# Side-chain swaps in a nanobody against a MazZ domain protein

The target was the dATP/dGTP diphosphohydrolase MazZ domain-containing protein from Gammaproteobacteria.

Target sequence: MMREDTYPGLEADDFGGMTPIGNTIRDAWAFGLLPEGETCGGWTLRALQRVHEQVVAVWEDCEYDTARLPAEWRAAHERIHMAAIARALELGWKPEERELPPVPKPGGRD

Starting nanobody, numbered sequentially along the chain: EVQLVESGGGLVQAGGSLRLSCAASGFTDEILVEYWYRQAPGKEREWVAAINMKDGTRYADSVKGRFTISRDNSKNTVYLQMNSLKPEDTAVYYCNVFALRGGSDPEDYWGQGTQVTVSS

Predicted starting complex, target first:
Amino acid sequence: MMREDTYPGLEADDFGGMTPIGNTIRDAWAFGLLPEGETCGGWTLRALQRVHEQVVAVWEDCEYDTARLPAEWRAAHERIHMAAIARALELGWKPEERELPPVPKPGGRD
Amino acid sequence: EVQLVESGGGLVQAGGSLRLSCAASGFTDEILVEYWYRQAPGKEREWVAAINMKDGTRYADSVKGRFTISRDNSKNTVYLQMNSLKPEDTAVYYCNVFALRGGSDPEDYWGQGTQVTVSS
């Protein structure tokens, strides 16, 4: 049996949504899957999982390369994420204090 | 494709200085943080310094006051000025970038490293 936990909304999330759920919501704005500005407050985690699946489908279609997005979505993605990052920094977000990154895999990234 | 290339390493006597550079290429996306890490022989890679997109900086306690991270956006290059070097600073130094490239979550990108050797 599944519990109906809910998301408190982007504004109540860490630094305005600098979290995996917040990142998903902003991608959903950029891809037209949610209206821009929808904070998803009170949404069930199950409903957000469905949005996440739609966002993942977009990333799979472009082979996880922002440059392969349609031009309109690429422009929205840049604008939306830049604004979110700038606001998070003003709220005191310190991404440089995150946990140590994982040990690099052999062969590195292409 | 993102590539990070470190340079400026070498052999230096204790008390000396070196300036490391990390040149980035292929970046088209939002960089959140740029870092320097180092790995001494037989030890795990450890964080040294970080600079965020608004030039906020942070340092490991072992290098505070001796090392300075900075960035030149016109050259797409991050620097590590290392002063008052000690034999304990001997390591391979790595540039690391935490950025949104594709997908919803940022990822880490690593350079190949540059050797710094501080003789006593």

All structures and binding effects here came from computation, not measurement.

## 1. E30L + R58M + L100F + G102L

The predicted effect of this mutant was strongly negative, with no reliable pose. Binder Glu30 and Leu100 had rested on target Met82 and His81, while Arg58 paired with target Glu97. Methionine could not keep that salt bridge, and leucine may have crowded the loop at Gly102, but no single swap could be blamed.

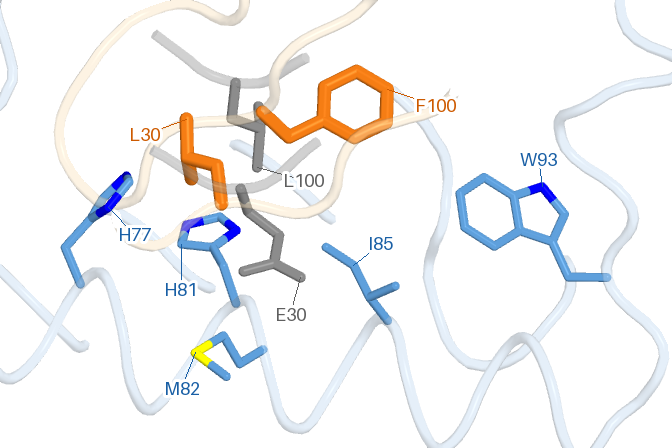
E30L and L100F overlaid on the earlier pose near target His81 and Met82, with old side chains gray, new ones orange and target residues blue. Each close-up shows one of several predicted models, with close polar atoms joined by dashes; some don't hold up in repeat predictions, and the text doesn't count them.

## 2. D105H

The modelled interaction got much weaker. Asp105 in the binder's CDR3 had hydrogen-bonded to target Asn23, and with histidine the nanobody found no dependable placement. The bulkier ring probably could not reproduce that bond's geometry.

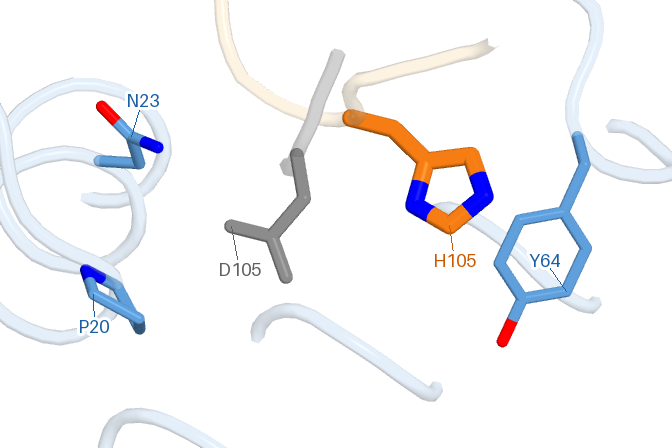
D105H overlaid on the earlier pose beside target Pro20, Asn23 and Tyr64.

## 3. D108T

This swap was computed to be highly unfavorable. Binder Asp108 had formed a salt bridge with target Arg98. Threonine is polar but uncharged, so losing that pairing plausibly explained why no clear pose emerged.

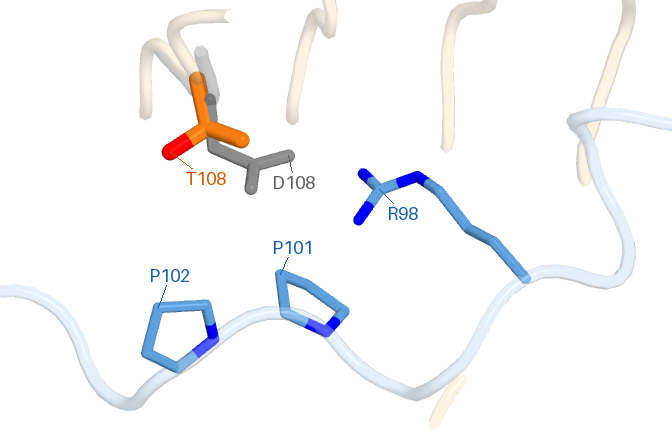
D108T overlaid on the earlier pose near target Arg98, Pro101 and Pro102.

## 4. F98D

By the score, F98D was far inferior, and its docking was uncertain. Binder Phe98 had lain against target Arg98. An acid might seem a natural partner for arginine, but this spot apparently needed the broad surface of the ring.

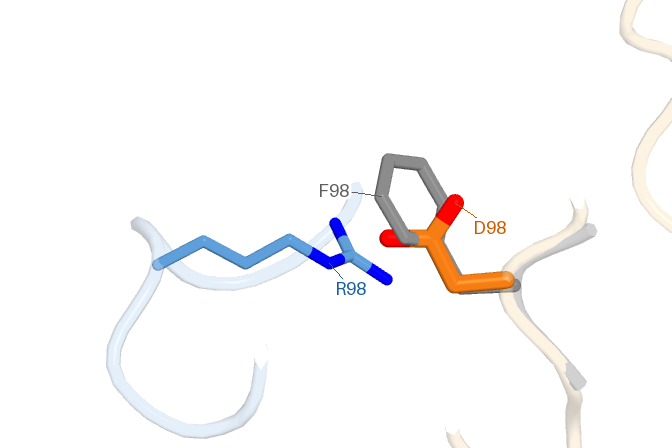
F98D overlaid on the earlier pose next to target Arg98.

## 5. N52Y

Here the predicted effect was sharply negative. Asn52 in the binder's CDR2 had hydrogen-bonded to target Glu96. Tyrosine can donate a hydrogen bond too, but its hydroxyl sits much farther out, and the mismatch may have cost the mutant a settled pose.

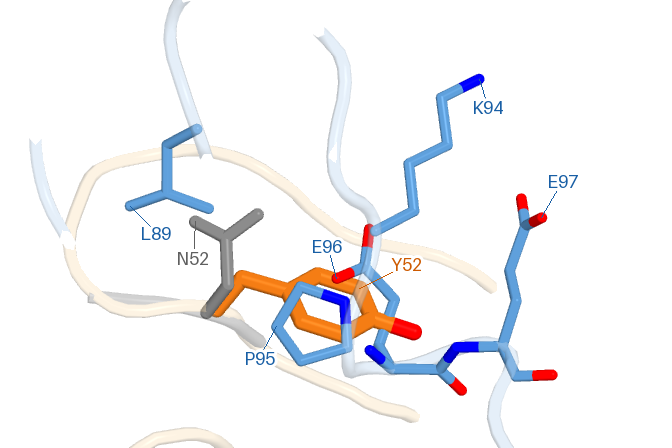
N52Y overlaid on the earlier pose near target Pro95, Glu96 and Glu97.

## 6. D29L + E30R + M53L + L100S

This combination was computed to be very unfavorable and gave no trustworthy complex. Binder Asp29 had only grazed target Thr66, while Glu30, Met53 and Leu100 covered a helix bearing target His81, Met82, Ile85 and Leu89. Serine would offer that helix less nonpolar surface, though the four effects could not be separated.

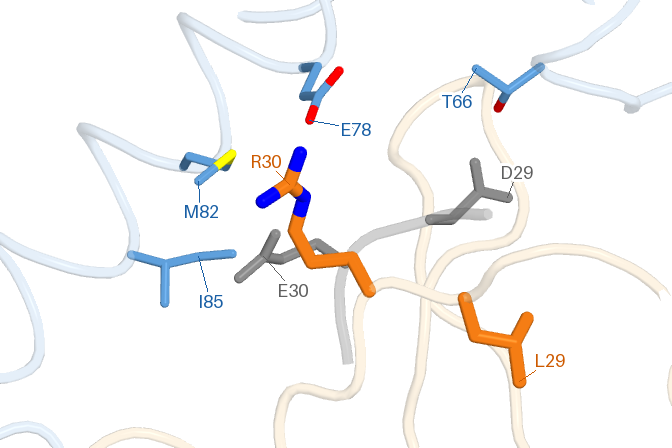
E30R and D29L overlaid on the earlier pose near target Thr66, Glu78, Met82 and Ile85.

## 7. R101E

The modelled interaction became much stronger, and this mutant became the working design. Binder Arg101 had made a salt bridge with target Asp65 and hydrogen bonds to Thr66, whereas glutamate made no lasting contact.

The pose shifted. Binder Asp29 gained a hydrogen bond to target His77, Trp47 met target Leu100, and Asn52 packed against target Glu96. Some contacts went, including the salt bridge from binder Arg58 to target Glu97. The benefit seemed to come from the new seating, although the contacts did not fully explain its size.

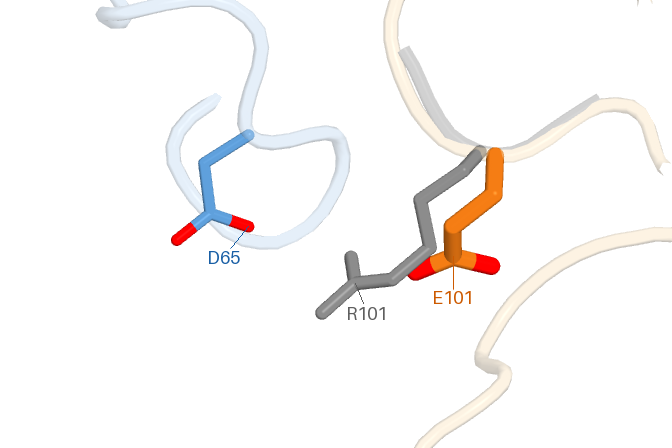
R101E shown with target Asp65.

## 8. D29L + K54Q + E107M + Y109I

Against the new working design, this mutant was far inferior by the score and lacked a convincing pose. Leucine could not keep binder Asp29's hydrogen bond to target His77, one possible cause. Binder Lys54 had leaned on target Leu89, while Glu107 and Tyr109 had no persistent contacts.

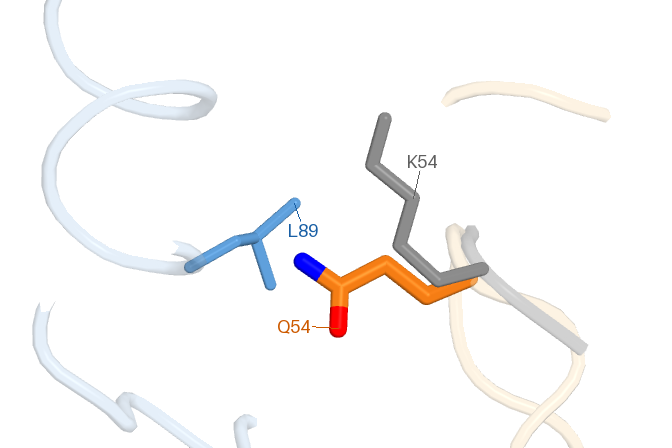
K54Q overlaid on the earlier pose beside target Leu89.

## 9. G102L + G103N + D108R + Y109H

The predicted effect was heavily negative, leaving the placement unresolved. Binder Gly102 had bonded through its backbone to target Thr66, and replacing it and Gly103 may have restricted the loop. D108R also put a positive charge where the binder had paired with target Arg98. Either could have contributed.

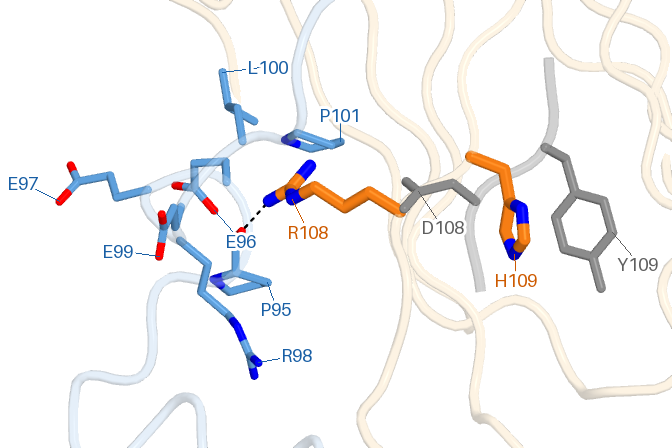
D108R and Y109H shown with target residues Pro95 through Pro101, including Arg98.

## 10. D108K

Lysine was computed to be strongly unfavorable, with no credible pose. Binder Asp108 had paired with target Arg98 and touched Pro101. Since neutral threonine and positive lysine both failed as single swaps, the negative charge was probably what this position needed.

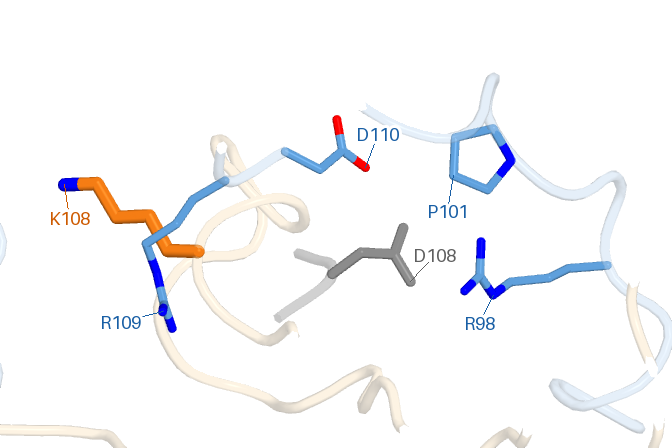
D108K overlaid on the earlier pose near target Arg98, Pro101, Arg109 and Asp110.

## 11. E30I

This mutant was superior by the score and took over as the working design. Glu30 in the binder's CDR1 had touched target Met82 and Ile85. Isoleucine kept both and added His81, and a nonpolar side chain likely suited that greasy helix face better than a charge did.

Elsewhere, binder Met53 gained contact with target Met82, and Tyr35 with target Pro95 and Glu96. Binder Tyr35 and Trp47 both let go of target Leu100.

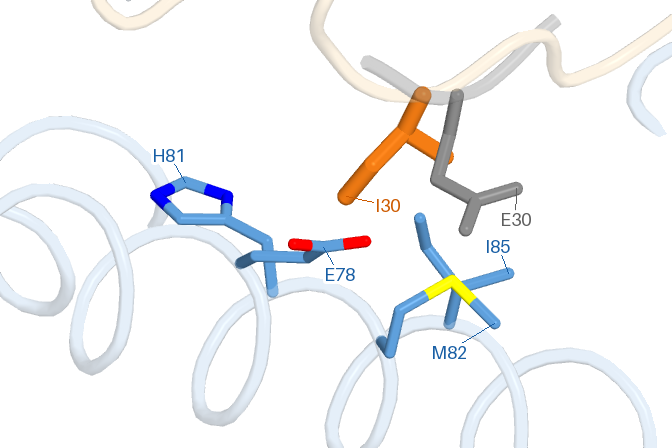
E30I shown with target Glu78, His81, Met82 and Ile85.

## 12. P106V

The modelled interaction weakened greatly. Binder Pro106 had only brushed target Asn23, and valine made no stable contact. Binder Thr28 picked up target Thr66 and Ala67, but Asp29 and Leu100 lost target His77, and Ile30 lost target Ile85. Proline's rigidity may have held CDR3 in a shape that supported those contacts.

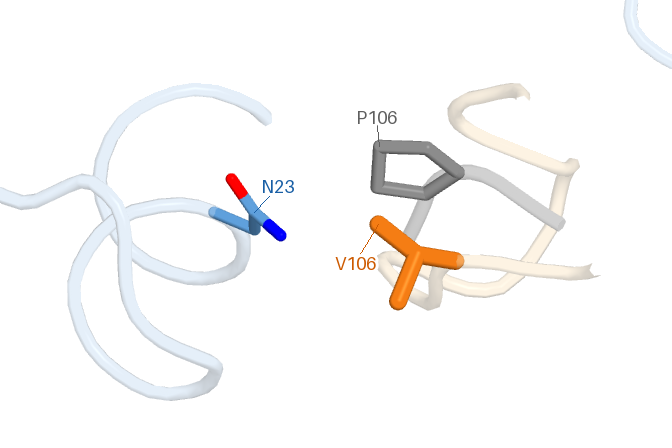
P106V shown with target Asn23.

## 13. R58K + F98E + G102A + P106E

These swaps together had a large negative predicted effect, and no firm pose was found. Binder Arg58 had again been paired with target Glu97, a charge match lysine could in principle preserve. The mutant also removed the binder's ring against target Arg98 and replaced Gly102 and Pro106, so there were several suspects.

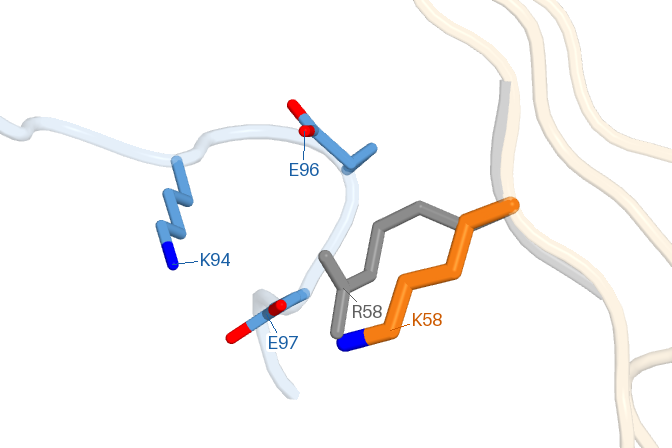
R58K overlaid on the earlier pose near target Lys94, Glu96 and Glu97.

## 14. D29Y + N96L + G103A + D105Y

The set was computed to be markedly unfavorable. Binder Tyr29 kept the hydrogen bond to target His77 and reached Glu78 and Met82, but lost Thr66. Binder Tyr105 packed against target Pro20 and Asn23 without aspartate's hydrogen bond, and Ser104 lost its bond to target Trp59. The binder's Leu96 and Ala103 made little or no contact. The added packing apparently did not repay the lost polar bonds.

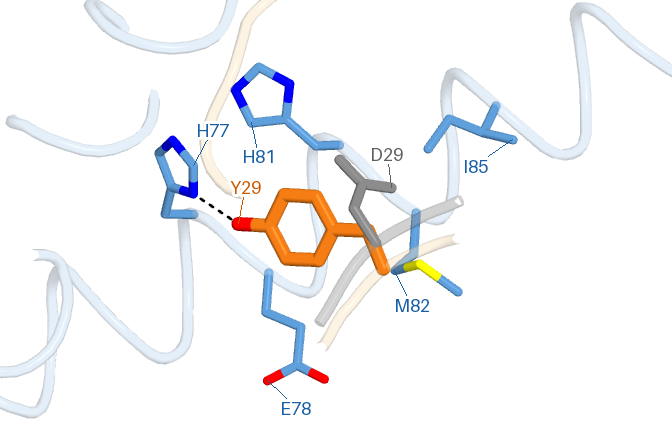
D29Y near target His77, Glu78 and Met82, with the old binder overlaid on the new pose.

## 15. K54R

The predicted effect was essentially neutral, so the working design kept lysine. Both residues at binder position 54 rested on target Leu89, presumably through their similar aliphatic stems.

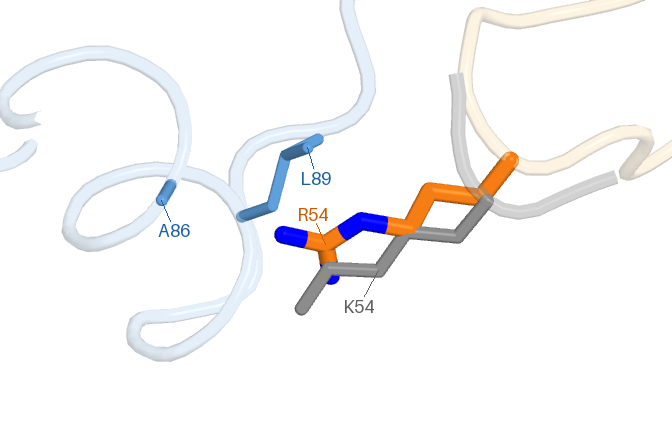
K54R shown with target Ala86 and Leu89.

## 16. Y35G + M53L + K54R + N96L

The modelled interaction got stronger, and all four swaps were kept. Glycine gave up binder Tyr35's contacts with target Pro95, Glu96 and Arg98. Binder Leu53 still covered target Met82 and Ile85, Arg54 stayed on target Leu89, and Leu96 met target Pro101, where asparagine had only skimmed Arg98.

In the binder's framework, Arg45 and Trp47 gained packing on target Leu100, and Trp47 bonded to the backbone of target Arg98. Removing tyrosine may have let this target loop settle closer. Only K54R had been tested alone, with no real change, so the credit could not be assigned.

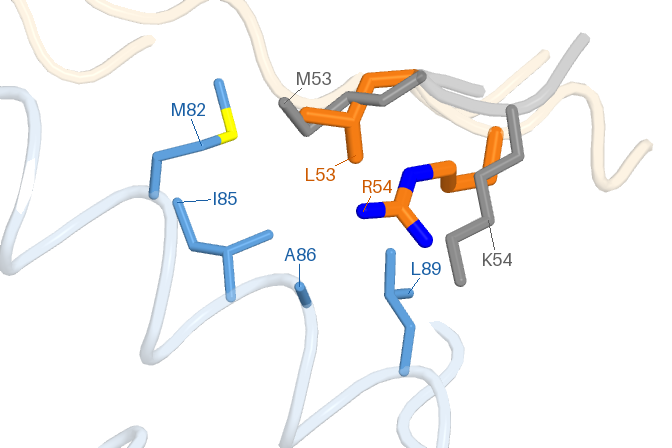
M53L and K54R shown with target Met82, Ile85, Ala86 and Leu89.

## The resulting design

The best design carried E30I + Y35G + M53L + K54R + N96L + R101E. It was far superior to the start by the score, with a confidently predicted interface.

Final sequence: EVQLVESGGGLVQAGGSLRLSCAASGFTDIILVEGWYRQAPGKEREWVAAINLRDGTRYADSVKGRFTISRDNSKNTVYLQMNSLKPEDTAVYYCLVFALEGGSDPEDYWGQGTQVTVSS

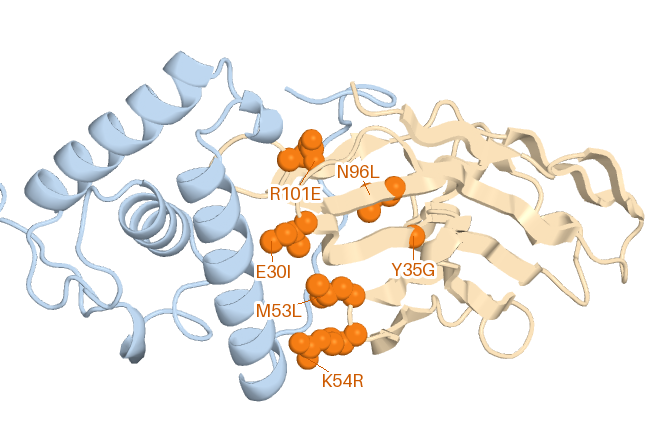
The whole final complex, with the target pale blue, the binder pale orange and side chains that differ from the start as orange spheres.

## What the target wanted from a binder

The predictions favored nonpolar side chains against the target's helix at His81, Met82 and Ile85, supplied by binder Ile30, Leu32, Leu53 and Leu100. Lysine and arginine at binder position 54 served about equally against target Leu89.

Along the target's Glu96 to Pro104 loop, they favored a small hydrogen-bonding residue at binder position 52, and a ring at 98 and an acid at 108 for target Arg98. Binder Tyr37, Arg45, Trp47 and Trp110 packed around target Leu100 in the best model.

That model also kept hydrogen bonds from binder Asp29 to target Thr66 and His77, Gly102 to target Thr66, Ser104 to target Asp27 and Trp59, and Asp105 to target Asn23. Glutamate was preferred to arginine at binder position 101, despite making no steady contact.

The binder changes to avoid, as computed, were removing the acid at 108, replacing Phe98 with an acid, putting bulky rings at 52 or 105, and replacing Pro106. Every mutant that replaced Asp29 or Gly102 also fared badly, though always alongside other swaps.